# Substitutions in a nanobody against a DUF433 protein

The target was a DUF433 domain-containing protein from Acidobacteriota.

Target sequence: MASLDWTQCPAVESVPGKRSGAWVFRDTRTPVSVVFENLEAGATISEVMEWFHLSHEQVTAVLEFAARSLDAPPGMQAPALAVDAHTLR

Starting nanobody, numbered sequentially along the chain: QVQLVESGGGVVQPGRSLRLSCAASGFALEFYVTGWYRQAPGKQRELVAYIGPITSSTRYADSVKGRFTISRDNSKNTMYLQMNSLKPEDTAVYYCARINLKYPSRNYWGQGTQVTVSS

Here is the predicted structure of the unmutated complex.
């Protein structure tokens, strides 16, 4: 299953022993997933910020990361095309 | 799997009290909007009270303000509804729910517990 690579999102972290390594907002114990679930359930960004003690920057960072991740082509395996892969460094 | 199980319903006389419990599993109550609905015979299911994530902000239907209190015990993952000064009009099946504020059809529901207030 393809999933977002949250290691590329600076606002979040996965730490062994903190919520079993689930993705949380950096320096918090708040799972990133509950922000998405509450927004889907009709909470406003302001309510999420107030409830979870998150800054506007923290909330928008995960939304922007998710949006950018959807712009990448889905499901591509490592390129079989050797010509350009070596030159992209 | 999200599950909600109500308990504490019964038959009581007007003016008496009951306390309903809702044990949740598959999610931590403290991270979601949760609360109580009720449905009287022949009526639509209506919101009674809800409690917000973390800071425990609460909201009540006008008909129950001052009589009912919603609360949550995070260590037991259990939500409560304290119902005081019960009236015959409070007779209904009470459901606990994880609430979708925008689309109530997406609520997660318990099976319900009957509360009957009669002389």
């Amino acid at each position: 299953m393809a999933s977002l690579d949250w290691t590329q999102c600076p606002a979040v972290e996965s730490v062994p022993g903190k919520r079993s390594g689930a993705w949380v907002f950096r320096d918090t114990r708040t799972p990133v997933s509950v922000v998405f679930e509450n927004l889907e359930a009709g909470a406003t960004i302001s309510e999420v910020m107030e409830w979870f003690h998150l800054s506007h920057e923290q909330v928008t960072a995960v939304l922007e990361f998710a949006a950018r991740s959807l712009d990448a082509p889905p499901g591509m395996q490592a390129p079989a095309l050797a010509v350009d892969a070596h030159t992209l460094r | 799997q999200v599950q909600l199980v109500e308990s504490g319903g019964g038959v009581v006389q007007p003016g008496r009290s009951l306390r309903l419990s809702c044990a949740a599993s598959g999610f931590a109550l403290e991270f979601y909007v949760t609360g109580w609905y009720r449905q009287a015979p022949g009526k639509q299911r209506e919101l009674v009270a809800y409690i917000g994530p973390i800071t425990s902000s609460t909201r009540y239907a006008d008909s129950v303000k001052g009589r009912f209190t919603i609360s949550r015990d995070n260590s037991k993952n259990t939500m409560y509804l304290q119902m005081n000064s019960l009236k015959p009009e409070d007779t209904a099946v009470y459901y606990c729910a994880r609430i979708n504020l925008k689309y109530p059809s997406r609520n997660y529901w318990g099976q319900g517990t009957q509360v009957t207030v009669s002389s």

All the structures and binding effects described here were predicted by computer, and none was measured.

## Step 1: Phe31→Tyr

We began with Phe31→Tyr in the binder's CDR1, and predicted affinity held steady. Phenylalanine had rested against target Arg19, Pro31, Val34 and Phe52, its backbone hydrogen-bonded to Asn38. Tyrosine traded the packing on Arg19 and Pro31 for a hydrogen bond to Arg19, apparently an even exchange. The starting design remained our reference, the best design so far.

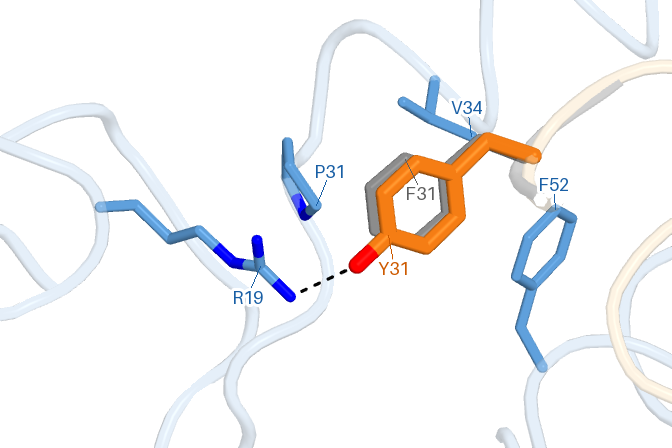
Phe31→Tyr, with the old side chain in gray, the new one in orange, and target Arg19, Pro31, Val34 and Phe52 in blue. Throughout, dashed lines are the polar contacts of just the one model drawn; the discussion ignores those that don't recur across predictions.

## Step 2: Ala28→Leu

Ala28→Leu, also in CDR1, was expected to enhance affinity. Alanine had made no consistent contact, whereas leucine just reached target Arg19. A longer nonpolar side chain may have covered a little of the arginine, though so light a touch explained little. Leu28 entered the reference.

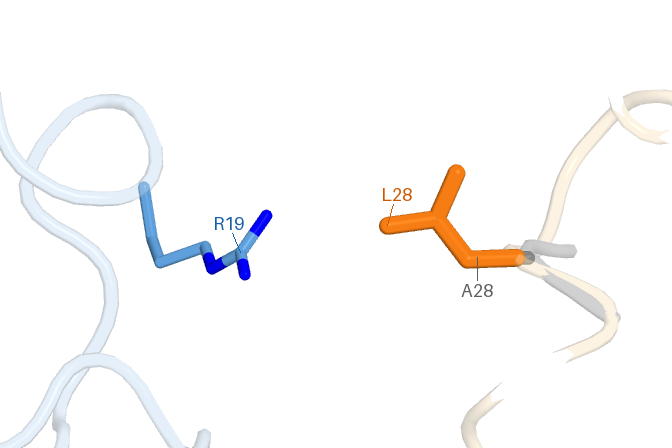
Ala28→Leu beside target Arg19.

## Step 3: Pro53→Ala

With Pro53→Ala in CDR2, predicted affinity fell sharply. Proline had sat against target Trp51 and Phe52, and its compact ring probably fitted those aromatic faces while shaping the loop. The alanine variant could not be placed reliably on the target, so we had no new contacts to compare. Proline stayed.

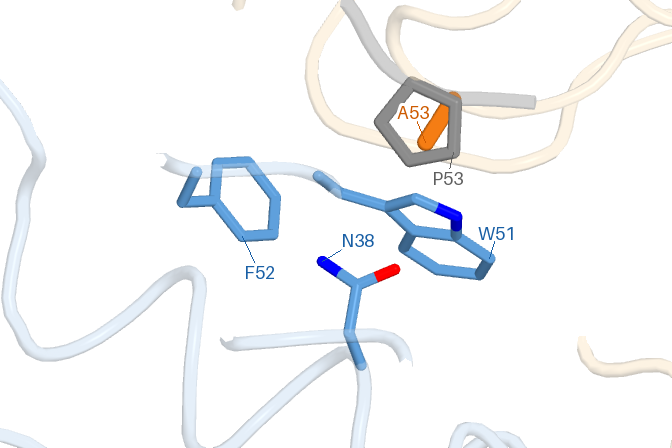
Pro53→Ala with target Asn38, Trp51 and Phe52.

## Step 4: Lys102→Gln

In CDR3, Lys102→Gln left predicted affinity about where it was. Lysine had brushed target Ala41 and Gly42, and glutamine formed a backbone-to-backbone hydrogen bond with Ala41. That bond did not involve the new side chain and brought no evident advantage, so the reference kept lysine.

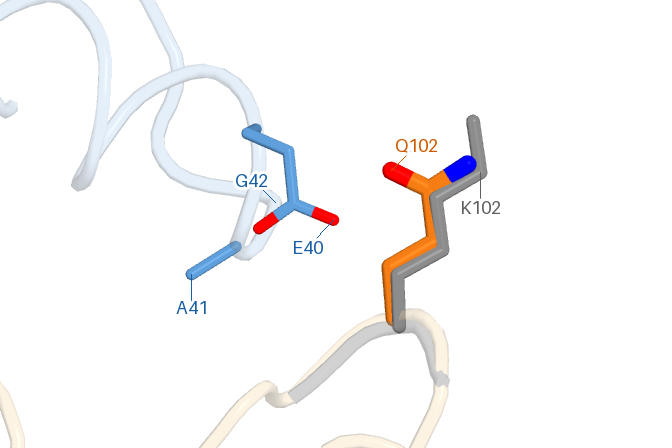
Lys102→Gln near target Glu40, Ala41 and Gly42.

## Step 5: Leu28→His

Back in CDR1, Leu28→His made the modelled interface deteriorate. The faint contact with target Arg19 disappeared, although binder Leu101 gained packing against target Gly42. The more polar histidine may have suited this edge of the site less well than leucine, which was retained.

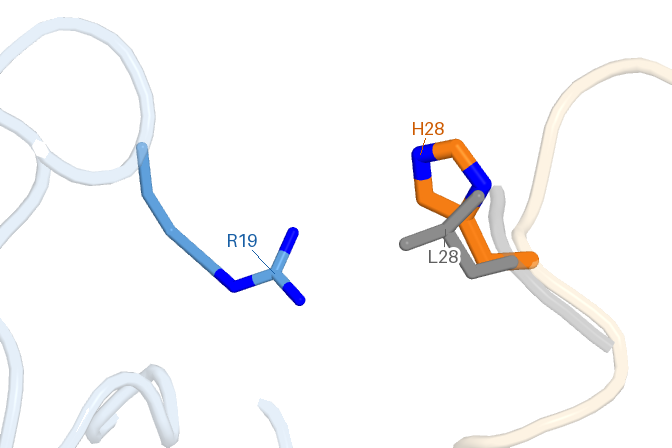
Leu28→His beside target Arg19.

## Step 6: Asn100→Val and Leu101→Tyr

Together, Asn100→Val and Leu101→Tyr in CDR3 were expected to reduce affinity greatly. Valine still lay against target Ala41 but had no amide to maintain asparagine's hydrogen bond to Glu40. Tyrosine lost leucine's backbone bond with Ala41 and leaned on target Gly42, as did binder Lys102. Packing seemed a poor replacement for hydrogen bonds here, though we could not separate the two substitutions. Neither was kept.

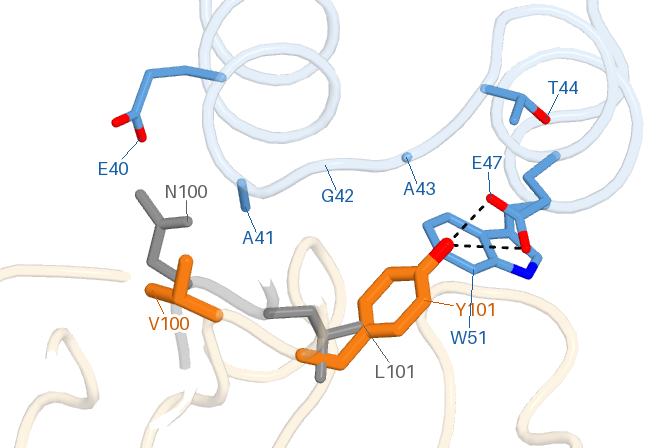
Asn100→Val and Leu101→Tyr among target residues including Glu40, Ala41, Gly42 and Glu47.

## Step 7: Ile54→Met

With Ile54→Met in CDR2, predicted affinity rose. Both side chains packed against target Trp51 and Phe52, so the contacts alone did not tell us why. Perhaps methionine, unbranched and carrying a polarizable sulfur, settled more comfortably on the aromatic rings. Met54 was carried forward.

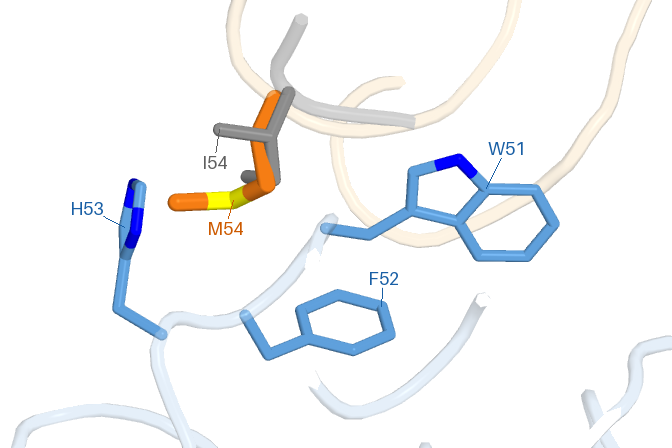
Ile54→Met with target Trp51, Phe52 and His53.

## Step 8: Phe31→Tyr and Arg98→Met

Pairing Phe31→Tyr with Arg98→Met in CDR3 was expected to reduce affinity. Tyrosine preserved phenylalanine's contacts and added a hydrogen bond to target Arg19, while binder Lys102 gained a backbone bond with target Ala41. Methionine, however, lost arginine's glancing contact with target Glu37. Since tyrosine alone had been neutral earlier, removing a positive charge near that glutamate was the likelier cause. The reference stood.

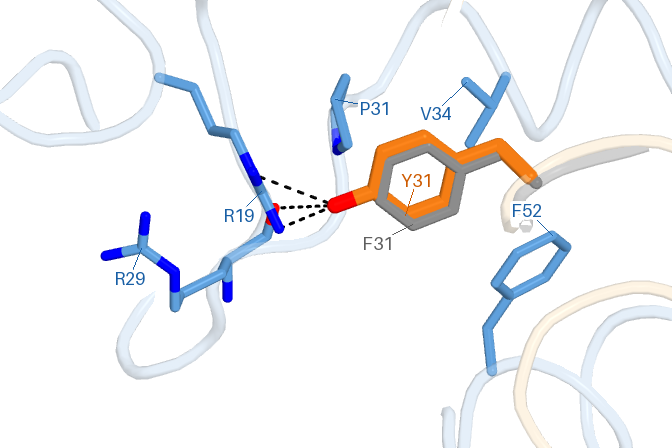
Phe31→Tyr with target Arg19, Arg29, Pro31, Val34 and Phe52.

## Step 9: Gly52→Leu and Leu101→Arg

When Gly52→Leu in CDR2 was combined with Leu101→Arg in CDR3, the modelled interface improved. Glycine had no lasting contact, but leucine reached target Trp51. Arginine kept the backbone bond with target Ala41 and added a salt bridge to Glu47, and binder Lys102 also bonded to the Ala41 backbone. The nonpolar packing, the charge pairing or both could have been responsible. Both substitutions joined the reference.

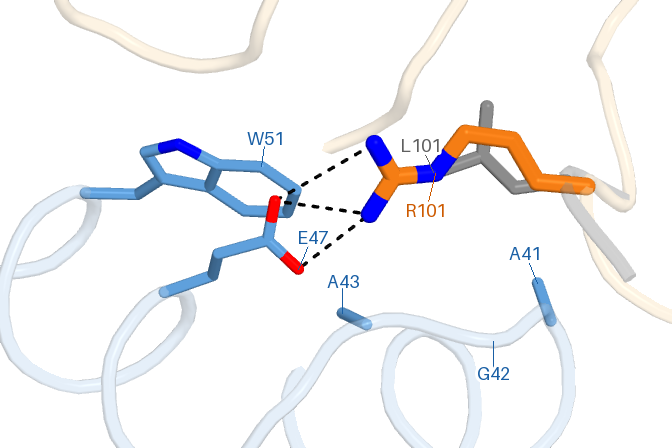
Leu101→Arg with target Ala41, Gly42, Ala43, Glu47 and Trp51.

## Step 10: Phe31→Tyr

On this new reference, Phe31→Tyr made no appreciable difference to predicted affinity. The ring retained its packing on target Arg19, Pro31, Val34 and Phe52, the backbone still bonded to Asn38, and a hydrogen bond to Arg19 appeared. That bond may only have repaid the cost of taking a hydroxyl out of water. Phenylalanine stayed.

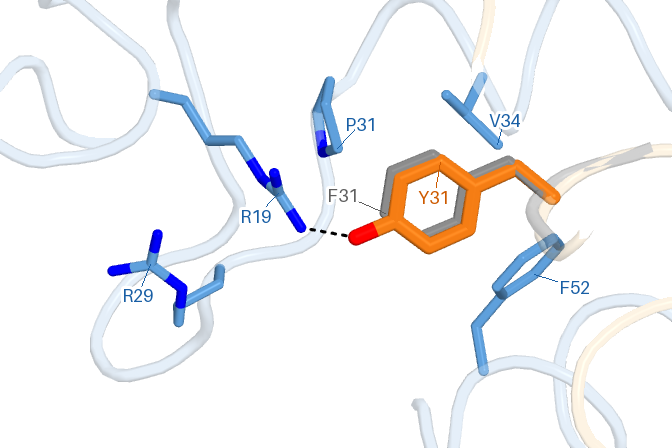
Phe31→Tyr among target Arg19, Arg29, Pro31, Val34 and Phe52.

## Step 11: Tyr103→Val

After Tyr103→Val in CDR3, the modelled interface was about as good as before. Tyrosine had only grazed target Glu40, and valine made no persistent contact, suggesting that the large ring contributed little. The substitution was not adopted.

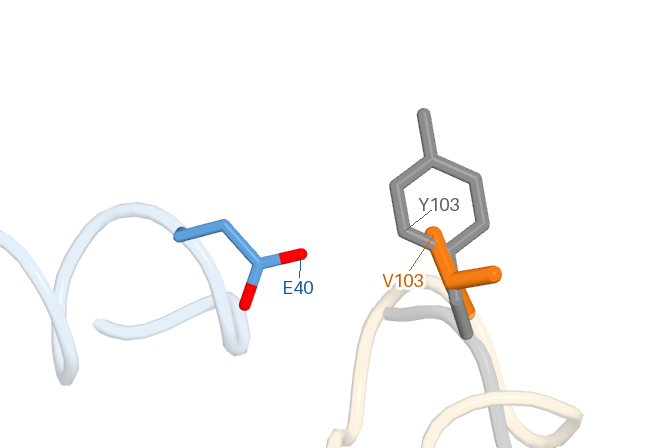
Tyr103→Val near target Glu40.

## Step 12: Asn100→Ser and Arg101→Pro

With Asn100→Ser and Arg101→Pro, predicted affinity fell. Serine hydrogen-bonded to the backbone of target Ala41 instead of to Glu40. Proline, which has neither a charge nor a backbone NH, merely rested on Ala41, losing both the backbone bond and the salt bridge to target Glu47. New packing by binder Lys102 on target Gly42, and by binder Tyr103 on Ala41, apparently did not compensate. The pair was dropped, with each one's share unresolved.

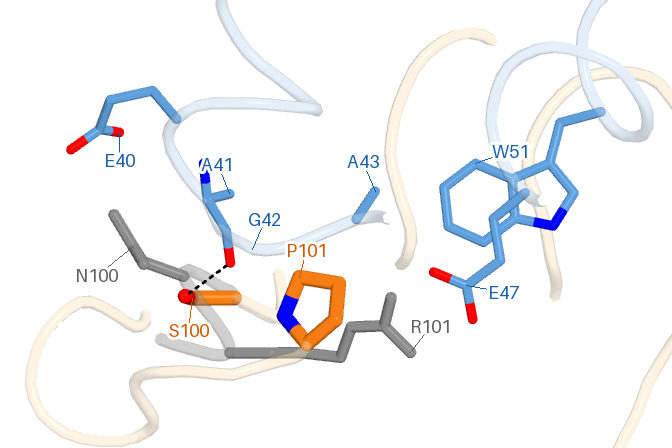
Asn100→Ser and Arg101→Pro among target residues including Glu40, Ala41, Gly42 and Glu47.

## Step 13: Pro53→Phe

Pro53→Phe in CDR2 was expected to reduce affinity by a wide margin. Phenylalanine kept proline's contact with target Trp51 but lost Phe52. The disturbance spread: binder Val33 and Met54 came off Trp51, and binder Phe31 off target Arg19, although binder Tyr32 and Lys102 picked up target Val34 and Gly42, respectively. With both a smaller and a larger replacement faring badly, proline's particular shape seemed to matter, and it remained.

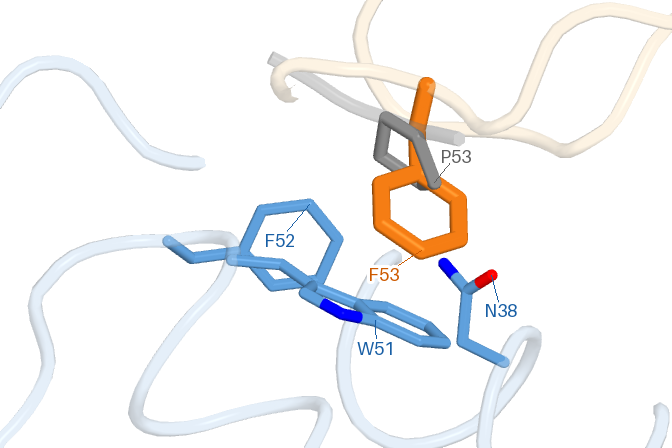
Pro53→Phe with target Asn38, Trp51 and Phe52.

## Step 14: Arg101→His

Following Arg101→His in CDR3, the modelled interface deteriorated. Histidine kept the backbone bond with target Ala41, added a further hydrogen bond to that backbone and, along with binder Lys102, packed against target Gly42. But the salt bridge to target Glu47 was gone. This single substitution suggested that arginine's reach and charge were worth more than those local gains, and the reference kept Arg101.

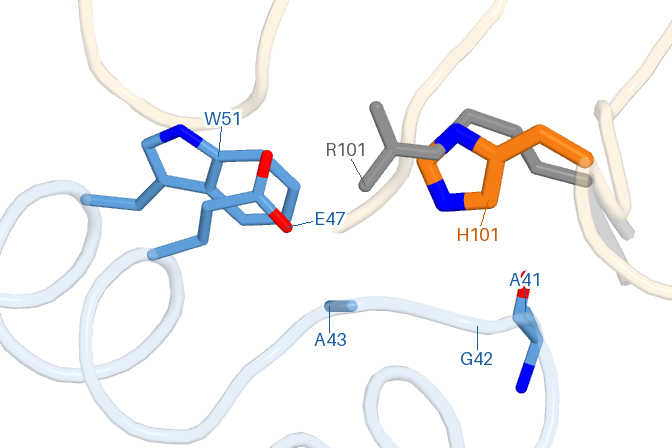
Arg101→His with target Ala41, Gly42, Ala43, Glu47 and Trp51.

## Step 15: Arg106→Asn

Further along CDR3, Arg106→Asn left predicted affinity essentially unchanged. A salt bridge with target Glu40 dwindled to a marginal contact, so not every charge pair appeared equally valuable. The contacts did not reveal why this one was dispensable. The reference was unaltered.

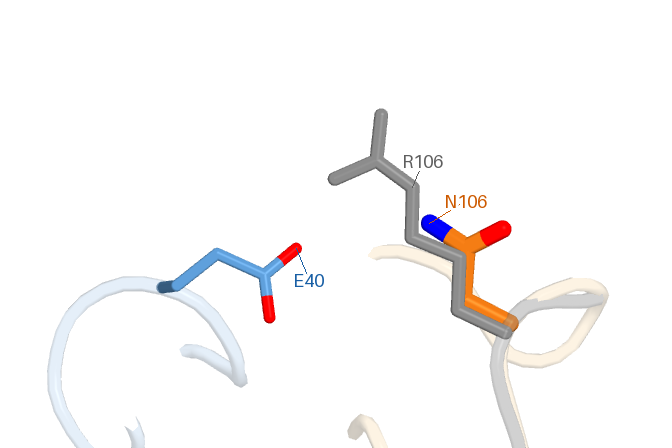
Arg106→Asn beside target Glu40.

## Step 16: Val33→Met

Val33→Met in CDR1 was expected neither to enhance nor to reduce affinity. Valine's packing on target Trp51 gave way to a slight touch on Asn38, while binder Arg101 gained a hydrogen bond to the backbone of target Gly42. Loss and gain may have cancelled, and valine stayed.

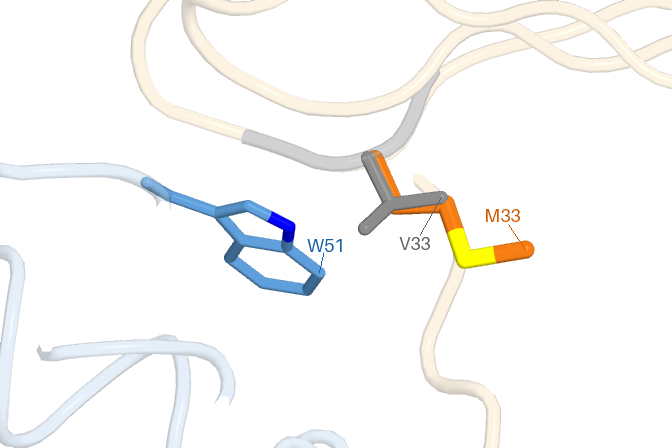
Val33→Met near target Trp51.

## Step 17: Leu28→Ala and Arg101→Leu

Leu28→Ala and Arg101→Leu restored two starting residues, and predicted affinity fell. Alanine, like leucine before it, skimmed target Arg19. Leu101 held the backbone bond with target Ala41 and packed against Gly42 but could not pair with Glu47, and binder Asn100 lost its hydrogen bond to target Glu40. Earlier steps suggested that both reversions could have contributed, and neither was kept.

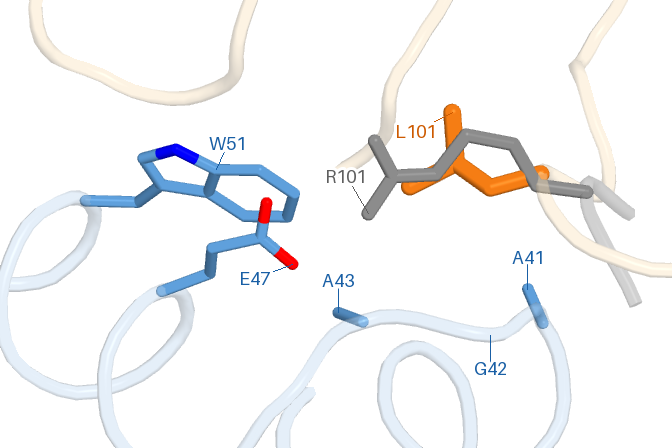
Arg101→Leu with target Ala41, Gly42, Ala43, Glu47 and Trp51.

## Ala28→Leu, Gly52→Leu, Ile54→Met and Leu101→Arg together

The best design overall carried these four substitutions. Its predicted affinity was far above that of the starting nanobody, and its interface was modelled with confidence.

Final sequence: QVQLVESGGGVVQPGRSLRLSCAASGFLLEFYVTGWYRQAPGKQRELVAYILPMTSSTRYADSVKGRFTISRDNSKNTMYLQMNSLKPEDTAVYYCARINRKYPSRNYWGQGTQVTVSS

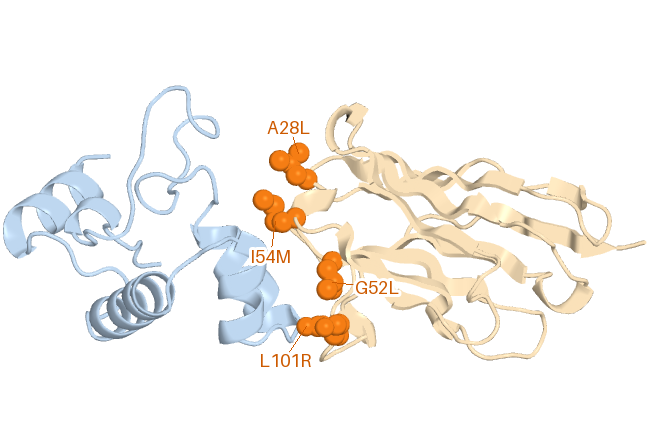
The whole final complex, with the target in pale blue, the binder in pale orange and the substituted side chains as orange spheres.

So what did this target want from a binder? The predictions favored a close nonpolar fit around target Trp51 and Phe52, built on binder Pro53 and a flexible Met54, with Leu52 and the more tolerant position 33 alongside. In CDR1, either phenylalanine or tyrosine at 31 served against target Val34 and Phe52, and leucine was the best residue tried at 28. Binder Tyr32 hydrogen-bonded to target Glu37 but was never varied.

Along the target's acidic stretch, the predictions favored polar partners in CDR3: Arg101 reaching target Glu47, backbone hydrogen bonds to target Ala41, and probably Asn100 and Arg98 near target Glu40 and Glu37, although those two were changed only in pairs. Binder positions 102, 103 and 106 tolerated the replacements tried. The changes to avoid, by these predictions, were shrinking or enlarging Pro53, putting histidine at 28, and trading the charge and hydrogen bonds at 100 and 101 for packing.